# Variants of a minibinder against a Fusarium DUF7704 protein

The target is a DUF7704 domain-containing protein from Fusarium.

Target sequence, possibly one domain of the protein: MATIKSIPSLYRGVFTWVDPIVASGTAYALIFHRDFMLAQLSPLFSPRVEAYDPWLWQVAGGYVVISAMQGGLLRYTNDLNIWKICQGAVCAMDLMILFSIWEMRNPPHSWSMASMSAKDWANVYGTAAFALIRIFFILEVGFGKPTKKVHSS

Starting binder sequence: DEPHELAGEFLSEAMADFAEIVPNVPLGMIYLTLFLYLLQEVAETIDAIDELEEEAKTPEEKKEAEKEKKEFIAELKAEIAEHKKDAAAIKAQL

Backbone model:
């Protein structure tokens, strides 16, 4: 690497600490607290249909991959392109999550305030916040904040 | 110290404003975008201050770092003030 760009600390904290913890916690809940997790997503998933449990394993596996990639891989590299590829991949998942939230809502499938619960608000805005942070990172928002270097020579 | 206190006050006020705006999804998304943009700017300003203090070793360097720190604190205050103005404008649309 001829030039190393400094990755701002907010992005480091979110991607290497917050993301892995949230992803690991989500995977854990999908494996060990399925009724709770399904109830948090939609009343349509209560009661749990055990025939669909294998899908929950696969979803939990996806969150484990995210946790390992964000919390593990990104701690061994400062290559900005690798970081951007990771955030692009997870951003795609965030968008799919937002679409899935729209699909889970009772007819009409809408973002109308009248049909959203407090849990729906938290899920939508939380997912949107992470997606926006990843987009800002890919666009390098906040990179290279100018500082006046103290020159002691 | 003062930069971290300013950031904490910003976050507290921003969360209160967000709670008021969030039921209006279009305005909530606009606010979220502005908030996250400013949060990144605030974090970078604080990092710049911390780096200045950590890198200054000689009395001459500490004197210059203190001058630059004051400039960054002024910038932080200005950014937070602009956000308060933006938040008020959004709340007026409710």
């Amino acid at each position: 690497m001829a030039t190393i760009k400094s990755i701002p600390s907010l992005y480091r904290g979110v991607f290497t600490w917050v993301d892995p913890i949230v992803a690991s916690g989500t995977a854990y809940a999908l494996i060990f607290h399925r009724d709770f997790m399904l109830a948090q997503l939609s009343p349509l998933f209560s009661p749990r249909v055990e025939a669909y449990d294998p899908w929950l394993w696969q979803v939990a596996g996806g969150y484990v991959v995210i946790s390992a990639m964000q919390g593990g891989l990104l701690r061994y590299t400062n290559d900005l392109n690798i970081w951007k590829i990771c955030q692009g991949a997870v951003c795609a998942m965030d968008l799919m999550i937002l679409f899935s939230i729209w699909e889970m809502r009772n007819p009409p499938h809408s973002w109308s305030m009248a049909s959203m619960s407090a849990k729906d608000w938290a899920n939508v805005y939380g997912t949107a916040a992470f997606a926006l942070i990843r987009i800002f990172f890919i666009l390098e928002v906040g990179f290279g904040k100018p500082t006046k270097k103290v020159h002691s020579s | 110290d003062e930069p971290h206190e300013l950031a904490g006050e910003f976050l507290s006020e921003a969360m209160a404003d967000f709670a008021e705006i969030v039921p209006n999804v279009p305005l909530g998304m606009i606010y979220l975008t502005l908030f996250l943009y400013l949060l990144q700017e605030v974090a970078e300003t604080i990092d710049a201050i911390d780096e200045l203090e950590e890198e200054a070793k000689t009395p001459e360097e500490k004197k210059e770092a203190e001058k630059e720190k004051k400039e960054f604190i002024a910038e932080l205050k200005a950014e937070i003030a602009e956000h308060k103005k933006d938040a008020a404008a959004i709340k007026a649309q409710l």

Every structure and binding outcome described here comes from computation, not from measurement.

## 1. Glycine 28 to tryptophan

Mutating glycine 28 to tryptophan, in the binder's second helix, is predicted to diminish binding severely. In the starting design, Gly28 only grazes the target's Tyr125. With tryptophan there, the binder cannot be placed reliably on the target, so the new contacts are unknown. Because glycine has no side chain, it lets a helix lie very close to its neighbours, and a bulky indole ring may simply not fit. The starting design remains the current lead.

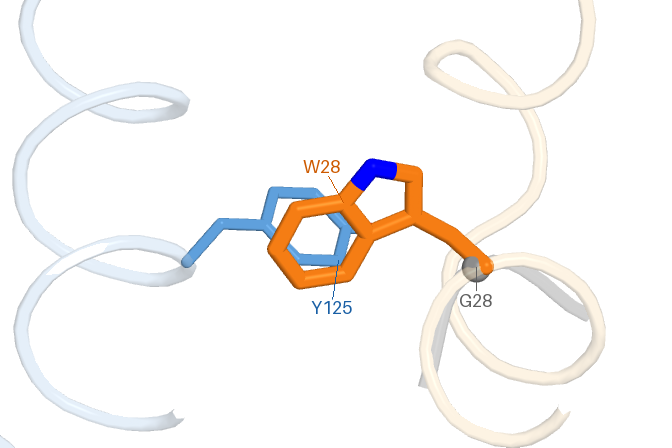
Glycine 28 to tryptophan near target Tyr125, overlaid on the earlier design's pose, with the old residue in gray, the new side chain in orange and the target in blue. Only one of the repeated predictions is pictured each time, with dashes for its possible hydrogen bonds; the description keeps to bonds found in a majority of the models.

## 2. Leucine 32 to tyrosine and glutamate 64 to tryptophan

This candidate changes leucine 32 to tyrosine and glutamate 64 to tryptophan, and the modelled interface deteriorates sharply. In the current lead, Leu32 of the second helix rests against Ala128, Ala129 and Leu132, a nonpolar patch on a target helix. Glu64, in the binder's third helix, has no consistent partner on the target. The candidate has no dependable binding geometry. A longer, hydroxyl-tipped ring on the nonpolar patch is the likelier cause, although the mutations are not tested separately. Neither is kept.

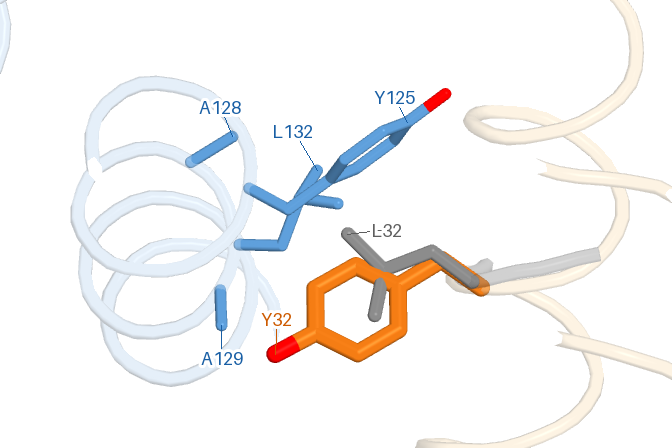
Leucine 32 to tyrosine, with target Tyr125, Ala128, Ala129 and Leu132.

## 3. Phenylalanine 72 to asparagine

The modelled interaction gets much weaker on mutating phenylalanine 72 to asparagine. Phe72, in the binder's third helix, makes only glancing contact with the target's Pro146, yet without it the position of the whole binder becomes uncertain. So light a contact does not explain the loss. The ring may support the binder's own helical packing, a role that suits a small, polar asparagine poorly. Phenylalanine is retained.

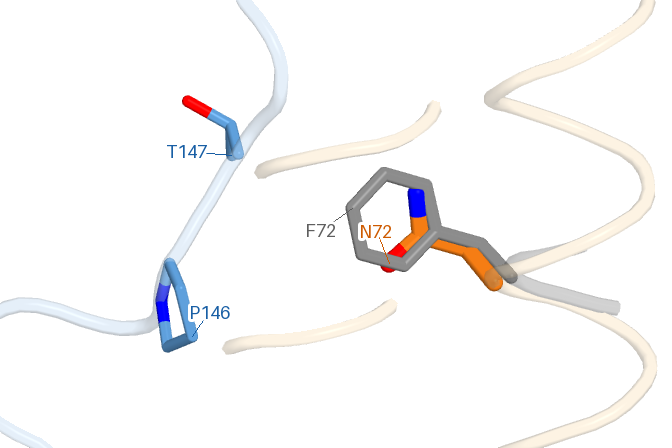
Phenylalanine 72 to asparagine, overlaid on the earlier design's pose beside target Pro146 and Thr147.

## 4. Valine 25 to proline and methionine 29 to phenylalanine

Together, valine 25 to proline and methionine 29 to phenylalanine are predicted to diminish binding. Both lie early in the binder's second helix, where Val25 meets the target's Trp121 and Met29 lies against its Tyr125 and Ala128. The new residues' contacts cannot be assigned with confidence. Proline restricts the backbone, and a rigid phenyl ring adapts to a surface less readily than methionine, so either could be responsible. The current lead is unchanged.

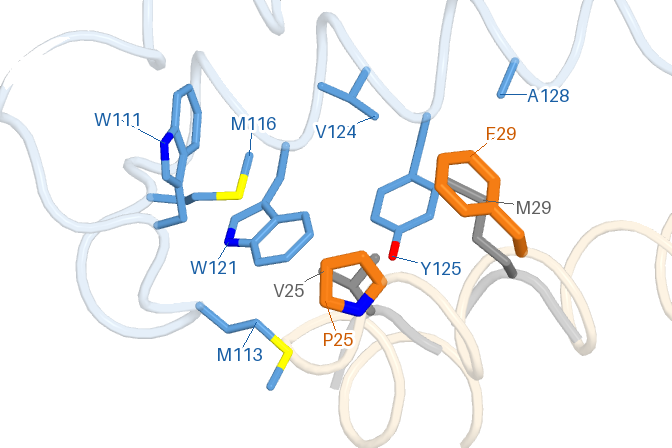
Valine 25 to proline and methionine 29 to phenylalanine, with target residues including Met113, Trp121, Tyr125 and Ala128.

## 5. Methionine 29 to arginine and glutamate 75 to lysine

Pairing methionine 29 to arginine with glutamate 75 to lysine makes the modelled interaction far weaker. In the current lead, Met29 covers target Tyr125 and Ala128, while Glu75 of the third helix forms a salt bridge with target Lys145. No trustworthy arrangement emerges for the candidate. Arginine would bring charge onto a largely nonpolar surface, and lysine would face a like charge. Either or both may account for the result, and both are discarded.

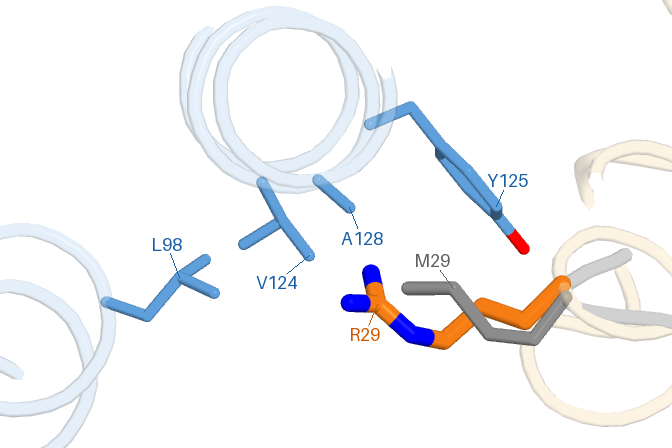
Methionine 29 to arginine, overlaid on the earlier design's pose with target Leu98, Val124, Tyr125 and Ala128.

## 6. Glutamate 79 to lysine

Predicted binding is essentially unchanged by mutating glutamate 79 to lysine. Glu79, a turn beyond Glu75 on the binder's third helix, also forms a salt bridge with target Lys145, whereas the lysine finds no lasting partner. This bridge appears dispensable, perhaps because Glu75 can still pair with the same target residue and a flexible lysine can turn toward solvent. The mutation is not carried forward.

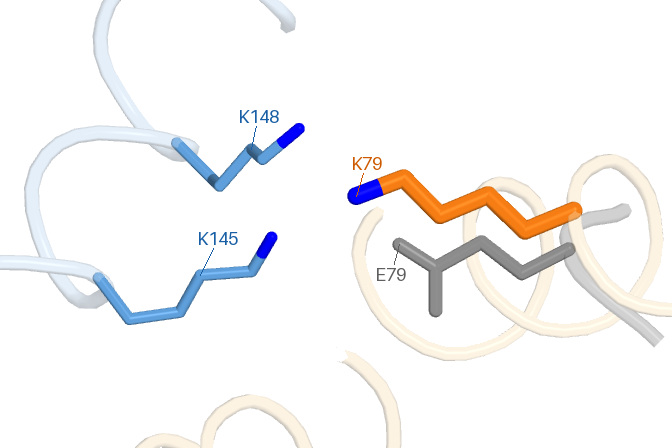
Glutamate 79 to lysine, with target Lys145 and Lys148.

## 7. Glycine 28 to methionine

With glycine 28 mutated to methionine, the modelled interface deteriorates greatly. The glycine's faint contact with target Tyr125 gives way to a complex too uncertain to interpret. Since flexible methionine fares as poorly as rigid tryptophan, the position probably lacks room for a large side chain of either shape. The current lead keeps its glycine.

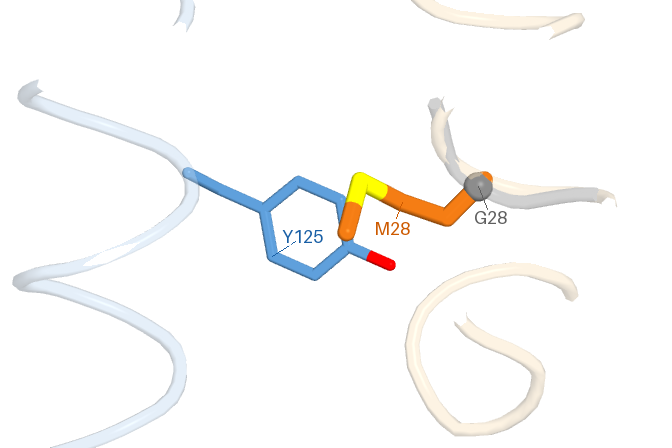
Glycine 28 to methionine, overlaid on the earlier design's pose next to target Tyr125.

## 8. Glutamine 40 to leucine

Mutating glutamine 40 to leucine, in the binder's second helix, is predicted to boost binding. Gln40 lies against the target's Leu10 and Tyr11. Leucine preserves those contacts and also reaches target Phe136 and Val141, spanning two stretches that are distant in sequence. These surroundings are mostly hydrophobic, so leucine plausibly suits them better than an amide, which is costly to bury without hydrogen bonds. This candidate becomes the current lead.

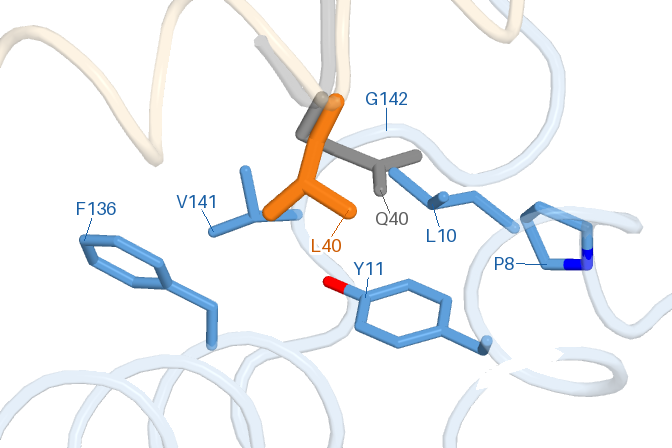
Glutamine 40 to leucine, with target residues including Leu10, Tyr11, Phe136 and Val141.

## 9. Alanine 43 to asparagine

The modelled interaction holds about steady on changing alanine 43 to asparagine. Ala43, on the binder's second helix, sits against target Leu10, and asparagine does the same without gaining a hydrogen bond. The site seems to have room for the amide but makes no evident use of it in this candidate. The current lead retains alanine.

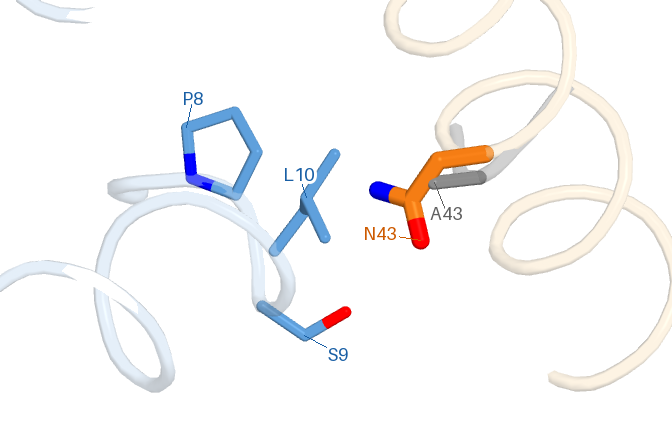
Alanine 43 to asparagine, with target Pro8, Ser9 and Leu10.

## 10. Valine 22 to isoleucine and asparagine 24 to phenylalanine

A candidate combining valine 22 to isoleucine with asparagine 24 to phenylalanine is predicted to diminish binding greatly. Val22, in the binder's first helix, leans on target Tyr125 and hydrogen-bonds to it through the backbone. Asn24, in the following loop, brushes target Met113 and Tyr125. The mutated binder has no well-defined placement. Both mutations add bulk and may crowd the turn between the helices, but their effects cannot be separated. Neither is adopted.

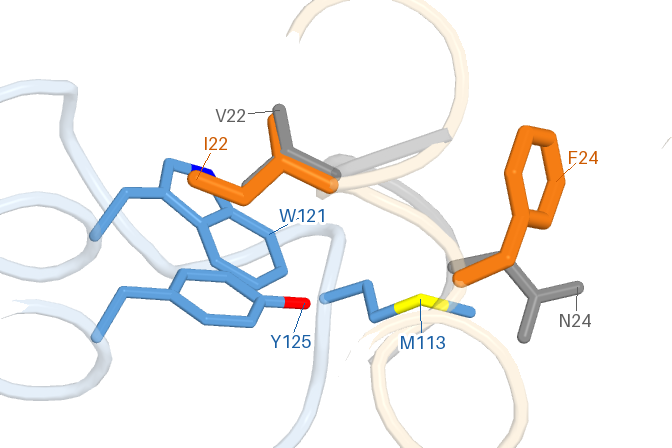
Valine 22 to isoleucine and asparagine 24 to phenylalanine, overlaid on the earlier design's pose with target Met113, Trp121 and Tyr125.

## 11. Phenylalanine 18 to isoleucine

When phenylalanine 18 is mutated to isoleucine, the modelled interaction gets weaker. Phe18 extends from the binder's first helix to target Tyr125, a contact that isoleucine does not maintain. The shorter, branched side chain probably lacks the reach and flat aromatic surface needed to meet the tyrosine. Phe18 stays in the current lead.

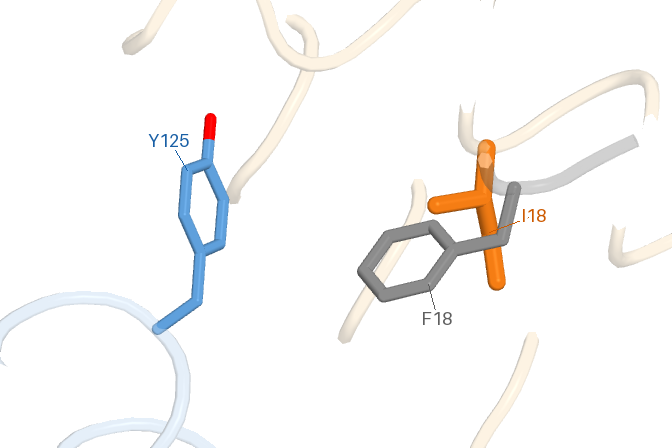
Phenylalanine 18 to isoleucine, with target Tyr125.

## 12. Leucine 32 to alanine

Mutating leucine 32 to alanine causes the modelled interface to deteriorate severely. Leucine covers target Ala128, Ala129 and Leu132, whereas the alanine candidate cannot be positioned with any assurance. The small target alanines presumably leave a hollow that leucine fills and a methyl group cannot. This single mutation establishes the position's importance in the predictions. Read with candidate 2, it suggests a preference for a medium-sized nonpolar side chain, and leucine is kept.

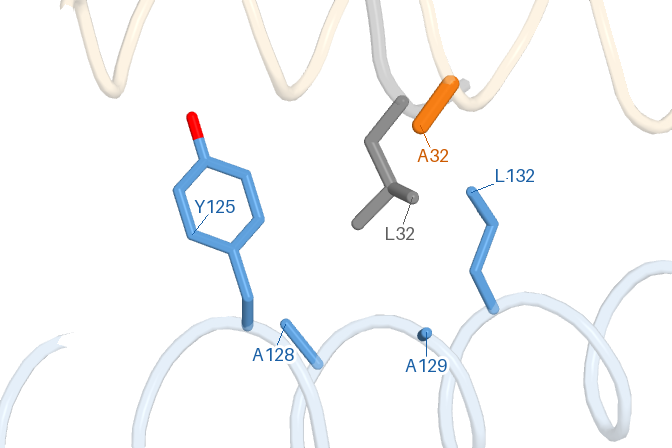
Leucine 32 to alanine, with target Tyr125, Ala128, Ala129 and Leu132.

## 13. Glutamate 44 to glycine

Changing glutamate 44 to glycine, in the binder's second helix, is predicted to boost binding greatly. In the current lead, Glu44 only skims target Pro8, Gly142 and Lys145, and glycine keeps just a light touch on Gly142. Other contacts shift: binder Met29 gains target Val124, and binder Glu41 settles against target Val141 as Leu40 loses it.

Glycine usually destabilizes a helix, and its own contact does not explain the gain. One interpretation is that removing a charged, poorly engaged side chain lets the helix seat better against the target loop. The candidate becomes the current lead, carrying Leu40 and Gly44.

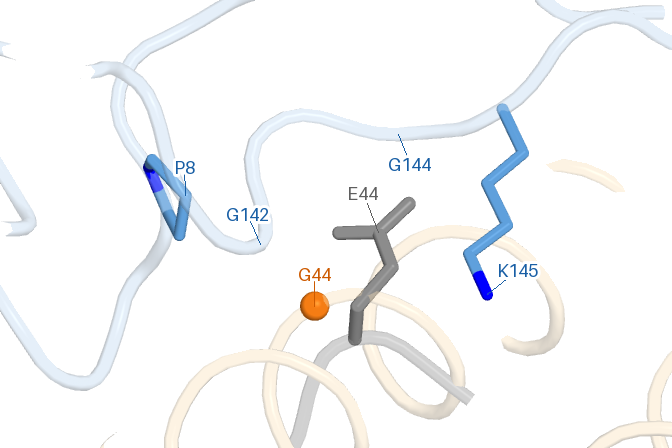
Glutamate 44 to glycine, with target Pro8, Gly142, Gly144 and Lys145.

## 14. Proline 23 to asparagine and glutamate 71 to tyrosine

Proline 23 to asparagine and glutamate 71 to tyrosine jointly leave predicted binding much as it is. Pro23, in the binder's loop, rests on target Trp121, while asparagine only grazes that residue and target Met113. In the third helix, Glu71 forms a salt bridge with target Lys148, and tyrosine makes no stable contact. Binder Asn24 and Val25 also lose their packing against target Met113 and Met116, respectively. These losses do not account for a neutral outcome, unless the contacts are peripheral or offset in some unseen way. Neither mutation is kept.

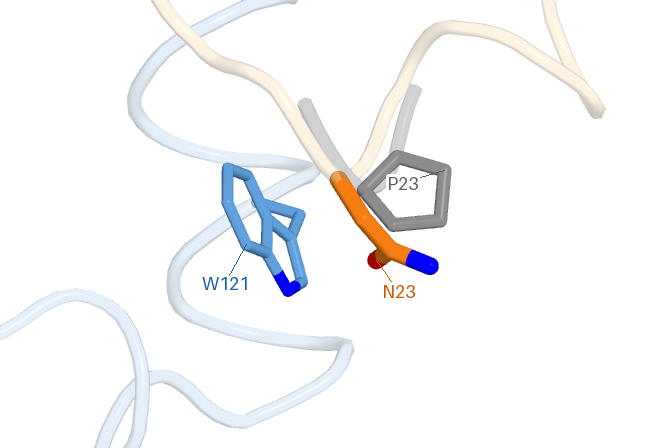
Proline 23 to asparagine, with target Trp121.

## 15. Threonine 33 to phenylalanine

The modelled interface is about as good after mutating threonine 33 to phenylalanine. Thr33, on the binder's second helix, contacts target Leu132 in the current lead, and the ring extends this to target Phe136. Added hydrophobic contact thus brings no evident benefit, possibly because binder Leu36, Tyr37 and Leu40 already engage Phe136. Threonine remains.

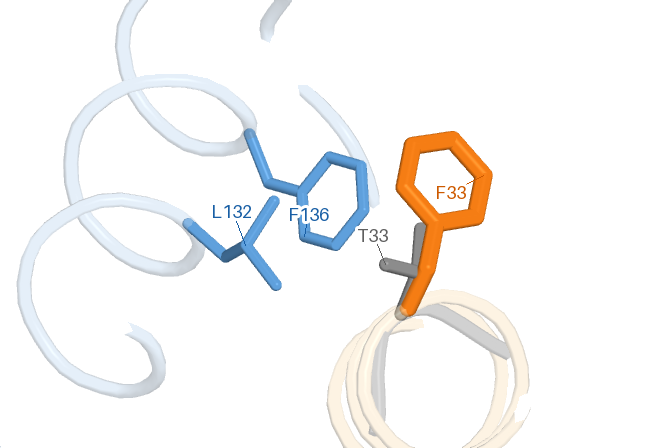
Threonine 33 to phenylalanine, with target Leu132 and Phe136.

## 16. Valine 22 to alanine and alanine 43 to asparagine

With valine 22 mutated to alanine and alanine 43 to asparagine, the modelled interaction gets stronger. Binder Ala22 keeps the packing and backbone hydrogen bond to target Tyr125 but gives up valine's contact with Trp121. Binder Asn43 still lies against target Leu10, and now hydrogen-bonds to that residue's backbone and to target Ser9. Elsewhere, binder Met29 loses target Val124.

The new hydrogen bonds offer an explanation, but the same asparagine is neutral in candidate 9. Gly44 may now let it approach more favorably, or the smaller residue at position 22 may ease the fit. Neither mutation can be credited alone, and both pass into the current lead.

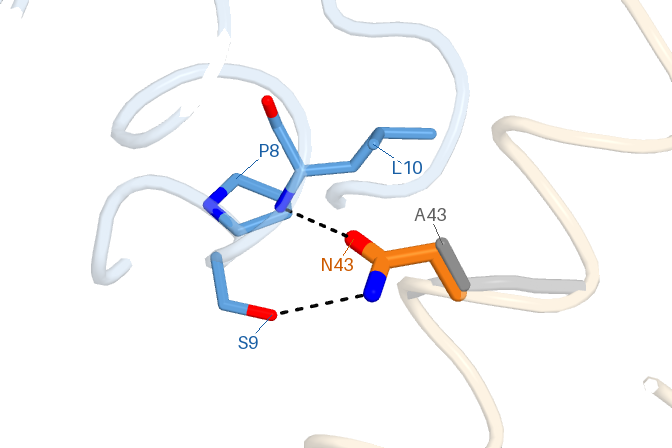
Alanine 43 to asparagine, with target Pro8, Ser9 and Leu10.

## The resulting design and the target's preferences

Candidate 16 is the best design overall and is predicted to bind far more strongly than the start. It carries valine 22 to alanine, glutamine 40 to leucine, alanine 43 to asparagine and glutamate 44 to glycine.

Final binder sequence: DEPHELAGEFLSEAMADFAEIAPNVPLGMIYLTLFLYLLLEVNGTIDAIDELEEEAKTPEEKKEAEKEKKEFIAELKAEIAEHKKDAAAIKAQL

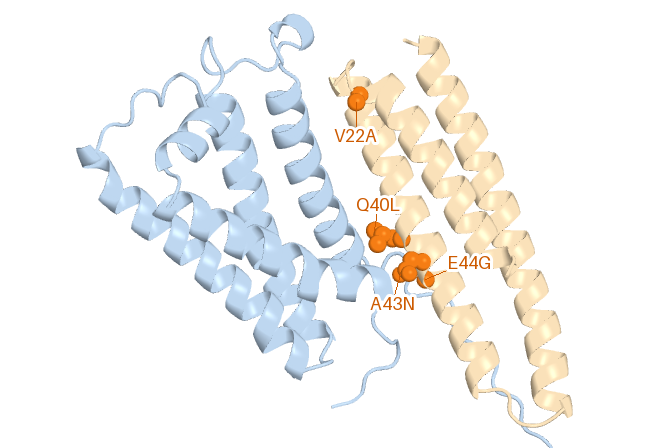
The final complex, with the target in pale blue, the binder in pale orange and the side chains that differ from the start as orange spheres.

The predictions favor a hydrophobic face on the binder's second helix. Met29, Leu32 and Leu36 follow the target helix from Tyr125 to Phe136, while Tyr37, Leu39 and Leu40 between them cover target Leu10, Tyr11, Phe136 and Val141. Single mutations support leucine at positions 32 and 40, and the others are inferred mainly from contacts. On the first helix, aromatic Phe18 and the backbone of a compact residue 22 hold target Tyr125.

Polar groups border this face. Binder Asn43 and Asp47 hydrogen-bond around target Ser9, Glu41 reaches the backbone of target Gly142, and Glu75 pairs with target Lys145. The salt bridge from binder position 79 appears optional, as does a ring at 33.

The predictions also favor leaving space, with glycine preferred at binder positions 28 and 44 over the larger residues compared. They argue against shrinking Leu32, or replacing Phe18 with isoleucine or Phe72 with asparagine. Less certainly, since the evidence comes from paired mutations, they disfavor proline at 25, added bulk at 22, 24, 29 and 32, and positive charge at 29 and 75.